# Swaps in a nanobody against a phage tail protein

The target, a phage tail protein: MTIQLGTTLRNALLDQIETTAGTAPKVQIRSGAQPANCAAADSGTLLAEITLDADWASAASAGVKTFTGLPKSAVASGTGTAAHYRFKDSAGTVTHMQGTVTATGGGGDMTIDNTSVASGQTVQITSWTITAPGA

The starting nanobody, numbered sequentially along its chain: EVQLVESGGGLVQAGGSLGLSCSASGLTSEILSSGWYRQAPGKQREFVARIHSSGSTLYADTVKGRFTISRDNAKNTVYLQMNSLKPEDTAVYYCSSEDSGGTRYWGQGTLVTVSS

A model of the two together, with the target as the first chain:
């Protein structure tokens, strides 16, 4: 059985990400493979933590949620190869979303300027969108 | 020309309530999201609340539980009900809306002063 969702509903589901995660969420850039799910403990080395703006995304349109205020940067606290992100509430305690990280053009769920990260260097998120499933 | 006009600002005592409204005119595209920002003297403009056309809402932590954003689709008007007001809520409140083409519009602002 395959469930399809109309565009209005897909946009509504995407907009709930903001309501649920709240303002100024944190994005952790980490090395290694992402955990099996968002409830699992963090994995890999924390390379950088980027705090997004208080109002950090556009309204969803055509089944796509676009994160705004990009590019957004933080200074790396670790050294390693960036491979996944964990998106958390502003307190950093609940992981609401996770996905792959690549350099621009690498096909990841999120892109950053350079996946080879050294402590003390600037890490910059360059683009990030989410497409609702079920089209 | 799209214009957003805020109204309802004024002077109110701490602990009181005030309702703001924002009327939109000249719209040529669907409004997907509307919200409120505020700027106190000497401070950066800060986010207060946003409501999407879907009905989903988002509030800044400093106002959550005290402020309620709502929308009247028939009147193209967005509202901000402010309860339990504190002196630190004193600011110029700006309305903002985002249309389906990605254009964001701003109102001129309305002053809210909360006295102790």
């Amino acid at each position: 059985m395959t469930i399809q969702l109309g565009t209005t509903l897909r946009n509504a589901l995407l907009d709930q990400i903001e309501t649920t995660a709240g303002t100024a969420p944190k994005v952790q850039i980490r090395s290694g493979a992402q955990p099996a799910n968002c409830a699992a403990a963090d994995s890999g080395t924390l390379l950088a933590e980027i705090t997004l703006d208080a109002d950090w995304a556009s309204a969803a349109s055509a089944g796509v949620k676009t994160f705004t205020g990009l590019p957004k940067s933080a200074v790396a606290s670790g050294t390693g190869t960036a491979a996944h992100y964990r998106f958390k509430d502003s307190a950093g305690t609940v992981t609401h979303m996770q996905g792959t990280v690549t350099a621009t053009g690498g096909g990841g769920d999120m892109t950053i300027d350079n996946t080879s990260v050294a402590s003390g260097q600037t890490v910059q998120i360059t683009s990030w969108t989410i497409t609702a499933p079920g089209a | 020309e799209v214009q957003l006009v805020e109204s309802g600002g004024g002077l109110v005592q701490a602990g009181g309530s005030l309702g703001l409204s924002c009327s939109a005119s000249g719209l040529t595209s669907e409004i997907l999201s509307s919200g409120w920002y505020r700027q106190a003297p000497g401070k950066q403009r800060e986010f207060v609340a946003r409501i999407h056309s879907s009905g989903s809402t988002l509030y800044a932590d400093t106002v959550k539980g005290r402020f309620t954003i709502s929308r009247d689709n028939a009147k193209n008007t967005v509202y901000l009900q402010m309860n339990s007001l504190k002196p630190e809520d004193t600011a110029v409140y700006y309305c903002s809306s985002e249309d389906s083409g990605g254009t964001r519009y701003w109102g001129q602002g309305t002053l809210v002063t909360v006295s102790s």

Every structure and binding outcome here was computed, not measured.

## Trial 1: S to Y at position 56

Following this swap in the binder's CDR2, predicted binding was impaired. S56 had rested against target D15 and hydrogen-bonded to Q16. Tyrosine touched both without that bond. Binder L32 reached target S61, but binder T57 lost its backbone hydrogen bond to T19, suggesting that the ring displaced the loop.

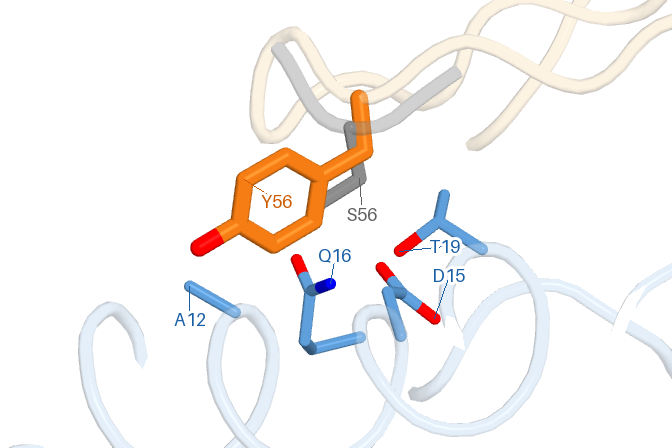
S to Y at position 56 near target D15 and Q16, with the old side chain gray, the new one orange and target residues blue. The close-ups each come from a single predicted structure, whose polar contacts are dashed; the text counts only contacts that most of the models share.

## Trial 2: H to L at position 52, L to F at position 58

The modelled hold of this double CDR2 variant was looser than that of the best design so far, still the starting sequence. H52 had hydrogen-bonded to target E18 and lain against D15 and A59, while L58 had covered target E18, G22 and T23. The variant could not be placed reliably. Leucine cannot make histidine's bond, but either swap could have been responsible.

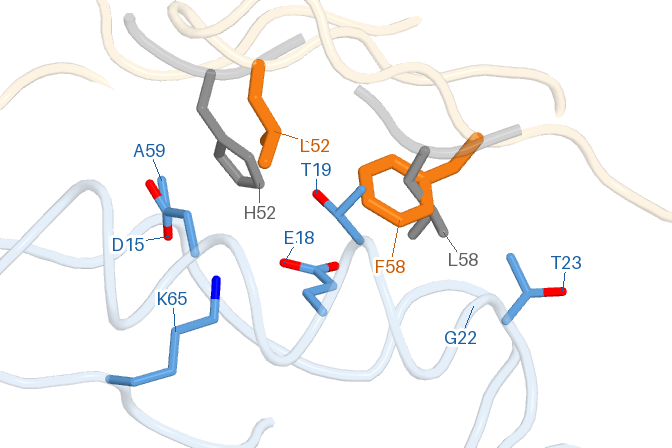
The swaps at positions 52 and 58 near target D15, E18, T23 and A59.

## Trial 3: L to S at position 58, R to T at position 104

With these swaps, predicted association was strongly disfavored, and the binder's placement became uncertain. Serine offers little of the nonpolar surface L58 had laid over target G22 and T23. In CDR3, R104 had only grazed target D55, though removing its charge could also have mattered.

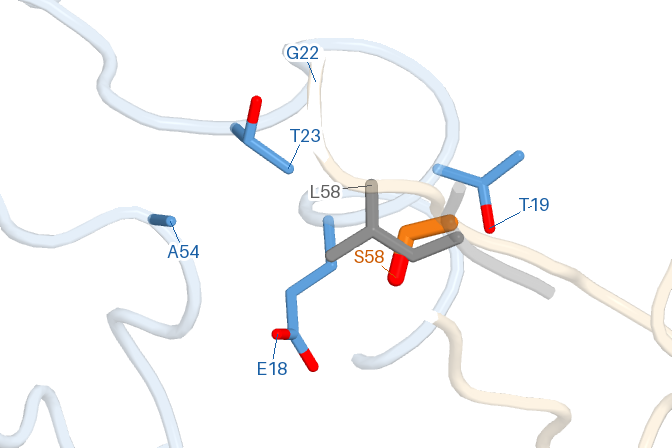
L to S at position 58 near target E18, G22 and T23.

## Trial 4: S to G at position 56

This swap conferred essentially no change in predicted binding and was not kept. Glycine gave up serine's contacts with target D15 and Q16 and merely brushed T19, so serine's hydrogen bond appeared dispensable.

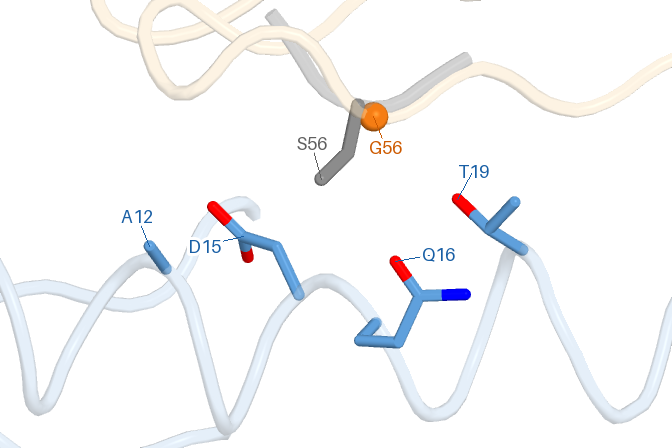
S to G at position 56 near target D15, Q16 and T19.

## Trial 5: S to K at position 56, R to N at position 104

Following these swaps, the complex showed improved predicted binding, and both were carried forward. K56 kept the hydrogen bond to target Q16 and lay along A12, D15 and Q16. A flexible, positive side chain plausibly suits this helix with its acidic D15. N104 made no lasting contact, and binder R50 lost its salt bridge to target E18. Neither swap was tested alone, so they share the credit.

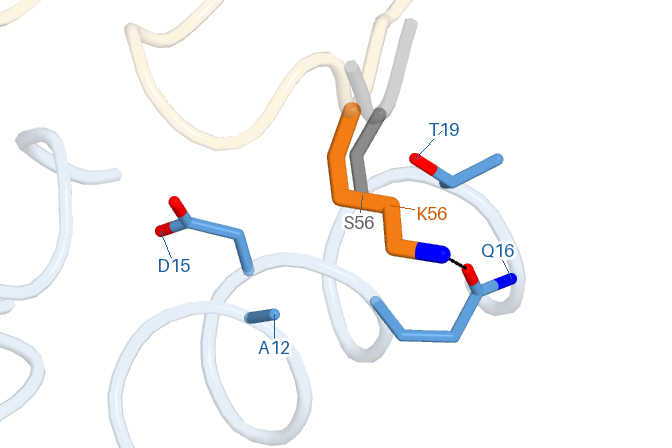
S to K at position 56 near target A12, D15 and Q16.

## Trial 6: S to V at position 54, E to Y at position 98

Judged against the best design so far, this variant's modelled hold was much looser. S54 in CDR2 had touched target A12 and hydrogen-bonded to D15, and E98 in CDR3 had hydrogen-bonded to target S58. No dependable arrangement emerged. Valine lacks serine's hydroxyl and tyrosine replaces a carboxylate with a bulky ring, so either could have disrupted a polar contact.

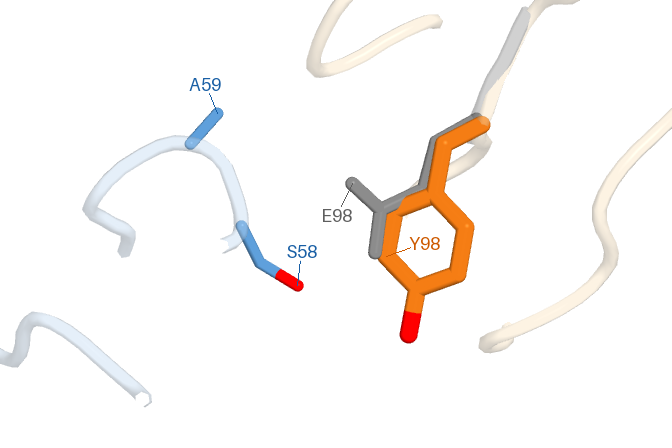
E to Y at position 98 near target S58 and A59, with the variant overlaid on the earlier pose.

## Trial 7: K to Y at position 56

For the binder carrying this swap, predicted association was heavily disfavored. K56 had stretched along target A12, D15 and Q16, whereas the tyrosine variant had no trustworthy placement. Tyrosine had now lowered the prediction in two backgrounds while glycine was tolerated, which points to a poor fit for a rigid ring.

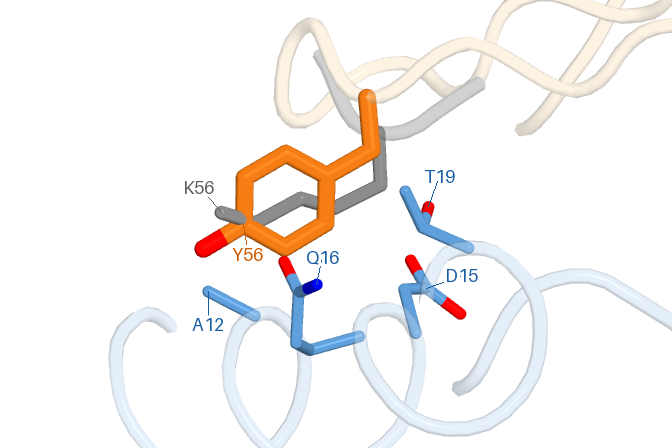
K to Y at position 56 near target A12, D15 and Q16.

## Trial 8: S to K at position 54

This swap conferred greatly diminished predicted binding and left the binder's position unresolved. Although lysine might seem a natural partner for target D15, it was probably too long for the spot where S54 had bonded to D15 and nestled against A12.

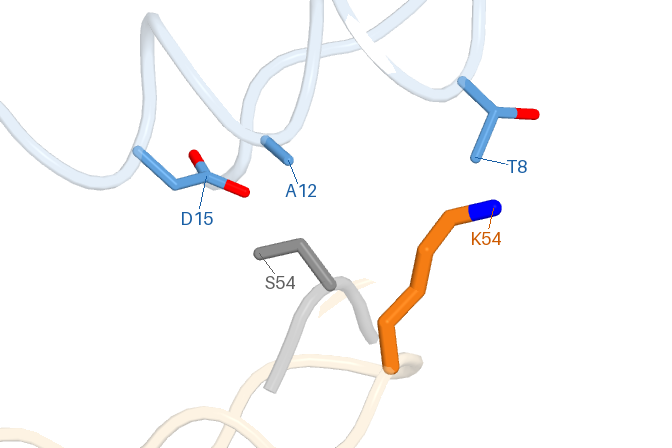
S to K at position 54 near target T8, A12 and D15.

## Trial 9: E to H at position 98

Following this swap, predicted binding was severely impaired, with no convincing complex. E98 had hydrogen-bonded to target S58. Histidine can form hydrogen bonds too, but it may have lacked the reach or charge of glutamate.

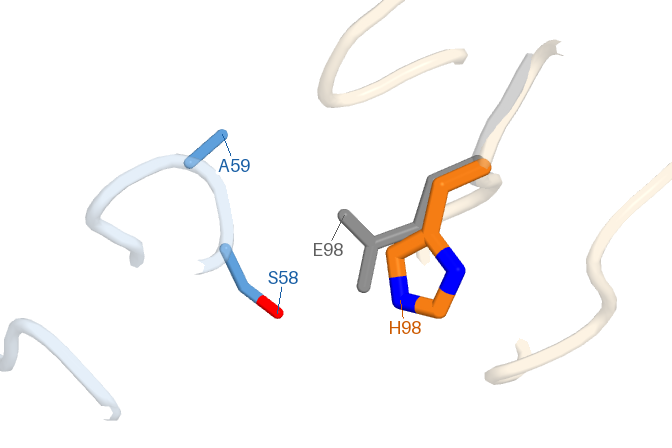
E to H at position 98 near target S58 and A59, with the variant overlaid on the earlier pose.

## Trial 10: S to D at position 53

Against the best design so far, this CDR2 variant's modelled hold was firmer, and the swap was kept. Neither serine nor aspartate touched the target consistently, so the contacts did not explain the gain.

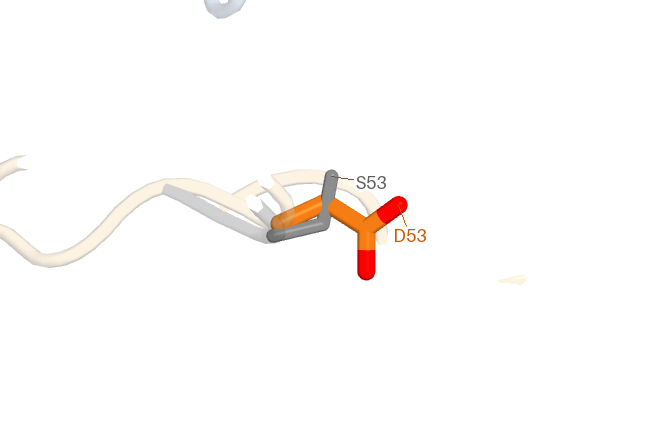
S to D at position 53, with no target residue close enough to draw.

## Trial 11: H to L at position 52, L to M at position 58

With this pair, predicted association was strongly disfavored, and the docking was unreliable. Methionine is a fairly conservative replacement for L58 over target G22 and T23, so suspicion fell on losing the H52 hydrogen bond to target E18. However, leucine at position 52 was never tested alone.

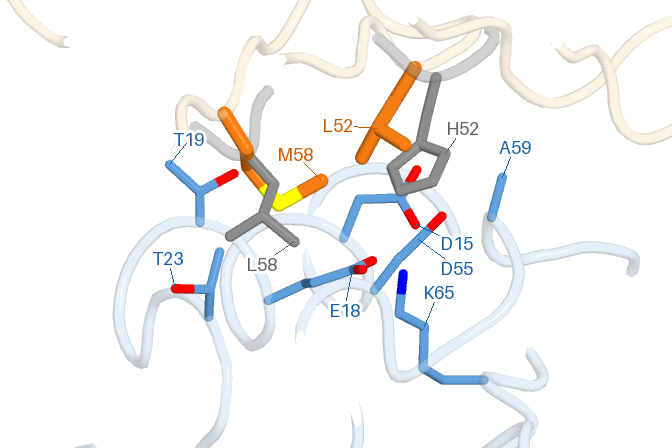
The swaps at positions 52 and 58 near target D15, E18, T23 and A59.

## Trial 12: S to P at position 33

This CDR1 swap conferred much weaker predicted binding, with no settled placement. S33 had only skimmed target A59, too little contact to explain the drop. Proline restricts the backbone and removes its amide hydrogen, so it may have distorted the binder itself.

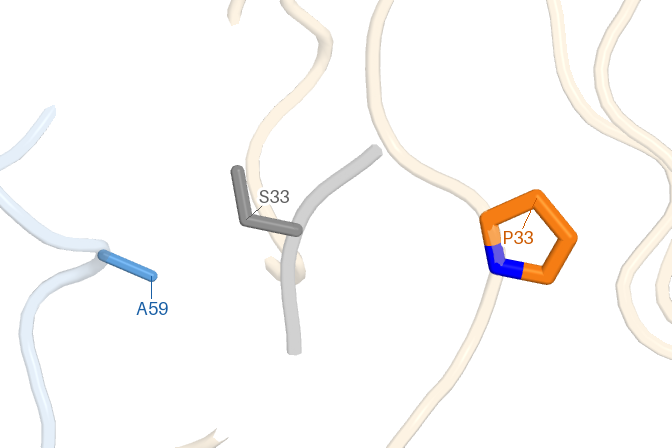
S to P at position 33 near target A59, with the variant overlaid on the earlier pose.

## Trial 13: G to R at position 102

Following this CDR3 swap, predicted binding improved, and it was carried forward. Glycine had made no regular contact, whereas R102 hydrogen-bonded to the backbone of target A59. Arginine's length and hydrogen-bond donors probably let it reach this loop. Binder H52 also settled against target E18.

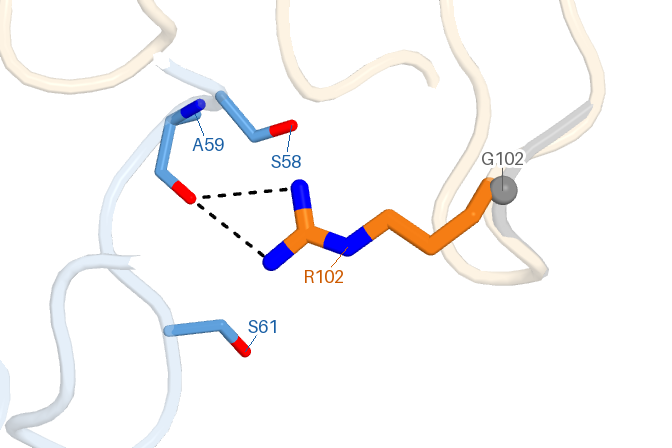
G to R at position 102 near target S58, A59 and S61.

## Trial 14: S to L at position 29

Judged against the best design so far, this CDR1 variant's modelled hold was far looser. Neither residue engaged the target steadily, yet binder Y37 lost its close fit against target D55, as did binder H52 against E18. The effect seemed indirect, and its cause was unclear.

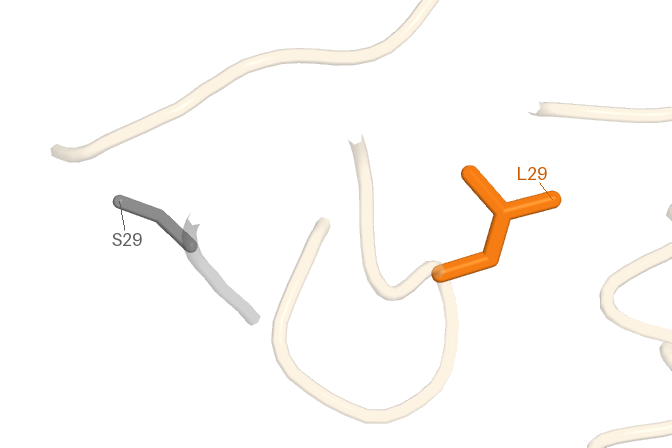
S to L at position 29, with the old binder overlaid on the new pose and no target residue close enough to draw.

## Trial 15: H to D at position 52

For the binder carrying this swap, predicted association was sharply disfavored, and no reliable pose was found. H52 had sat against target D15, E18 and A59, hydrogen-bonding to E18. Aspartate, like leucine, would not normally donate that bond, and it would add negative charge beside two acidic residues.

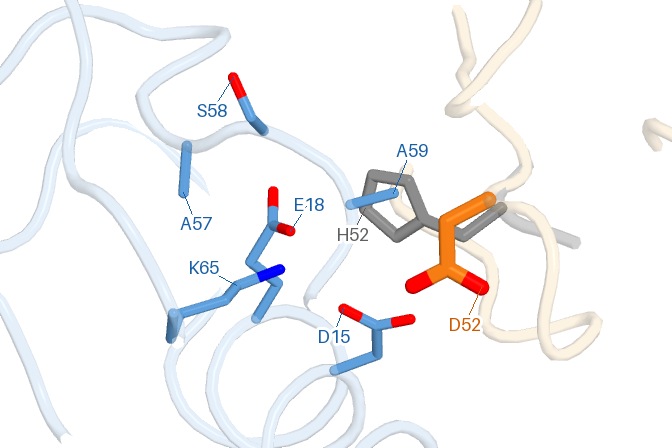
H to D at position 52 near target D15, E18 and A59, with the variant overlaid on the earlier pose.

## Trial 16: R to N at position 50, T to R at position 57

These CDR2 swaps conferred greatly diminished predicted binding and an uncertain placement. R50 had formed a salt bridge with target D55, which neutral asparagine cannot replace. T57 had bonded to target T19 through its backbone, which arginine could in principle preserve. The salt bridge was the likelier loss, though the swaps were not separated.

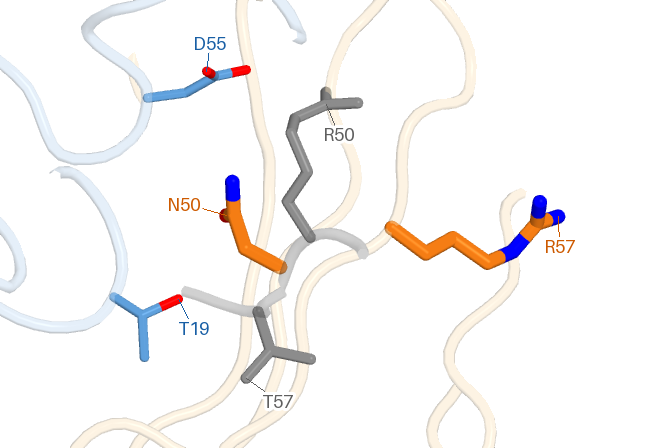
The swaps at positions 50 and 57 near target D55 and T19.

## Trial 17: Y to F at position 59

Following this CDR2 swap, predicted binding was about unchanged, and tyrosine stayed. Both rings only brushed target T23, suggesting that the hydroxyl contributed little.

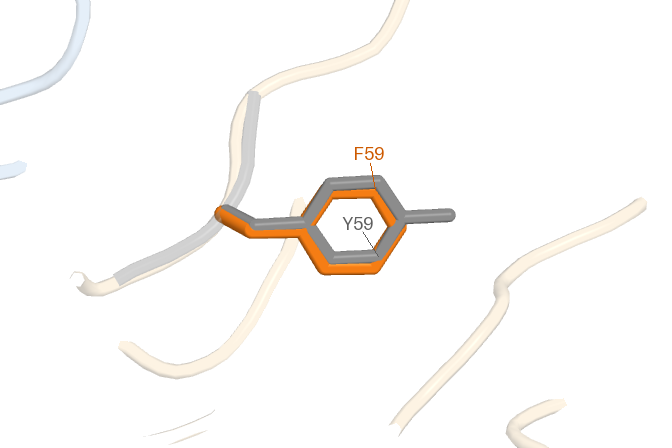
Y to F at position 59, with no target residue close enough to draw.

## The final design

The best design overall came from trial 13 and carried D53, K56, R102 and N104. It had a confidently modelled interface and was predicted to bind far better than the start.

Its sequence: EVQLVESGGGLVQAGGSLGLSCSASGLTSEILSSGWYRQAPGKQREFVARIHDSGKTLYADTVKGRFTISRDNAKNTVYLQMNSLKPEDTAVYYCSSEDSGRTNYWGQGTLVTVSS

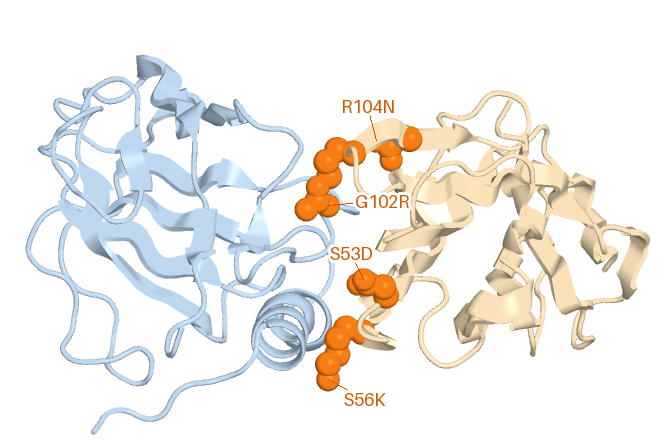
The final complex, with the target pale blue, the binder pale orange and the side chains that differ from the start as orange spheres.

## What this target wants from a binder

The predictions favor hydrogen-bond donors and well-placed positive charge facing a largely acidic site. Along the target's helix, that means histidine at binder position 52 for E18, a small serine at 54 for D15, and the backbone of 57 for T19. Lysine at 56 suits D15 and Q16, although its gain came together with asparagine at 104.

On the target's loops, binder R50 and framework Y37 hold D55, while nonpolar L58 and framework F47 cover the patch around T23. The framework positions were never varied, and 50 and 58 changed only in pairs. From CDR3, the predictions favor glutamate at 98 for target S58 and arginine at 102 for the backbone of target A59.

They disfavor tyrosine at binder position 56, lysine at 54, aspartate at 52, histidine at 98, proline at 33 and leucine at 29. Charge alone is a poor guide, since aspartate at 53 improved predicted binding despite lying near target D15 in the final model.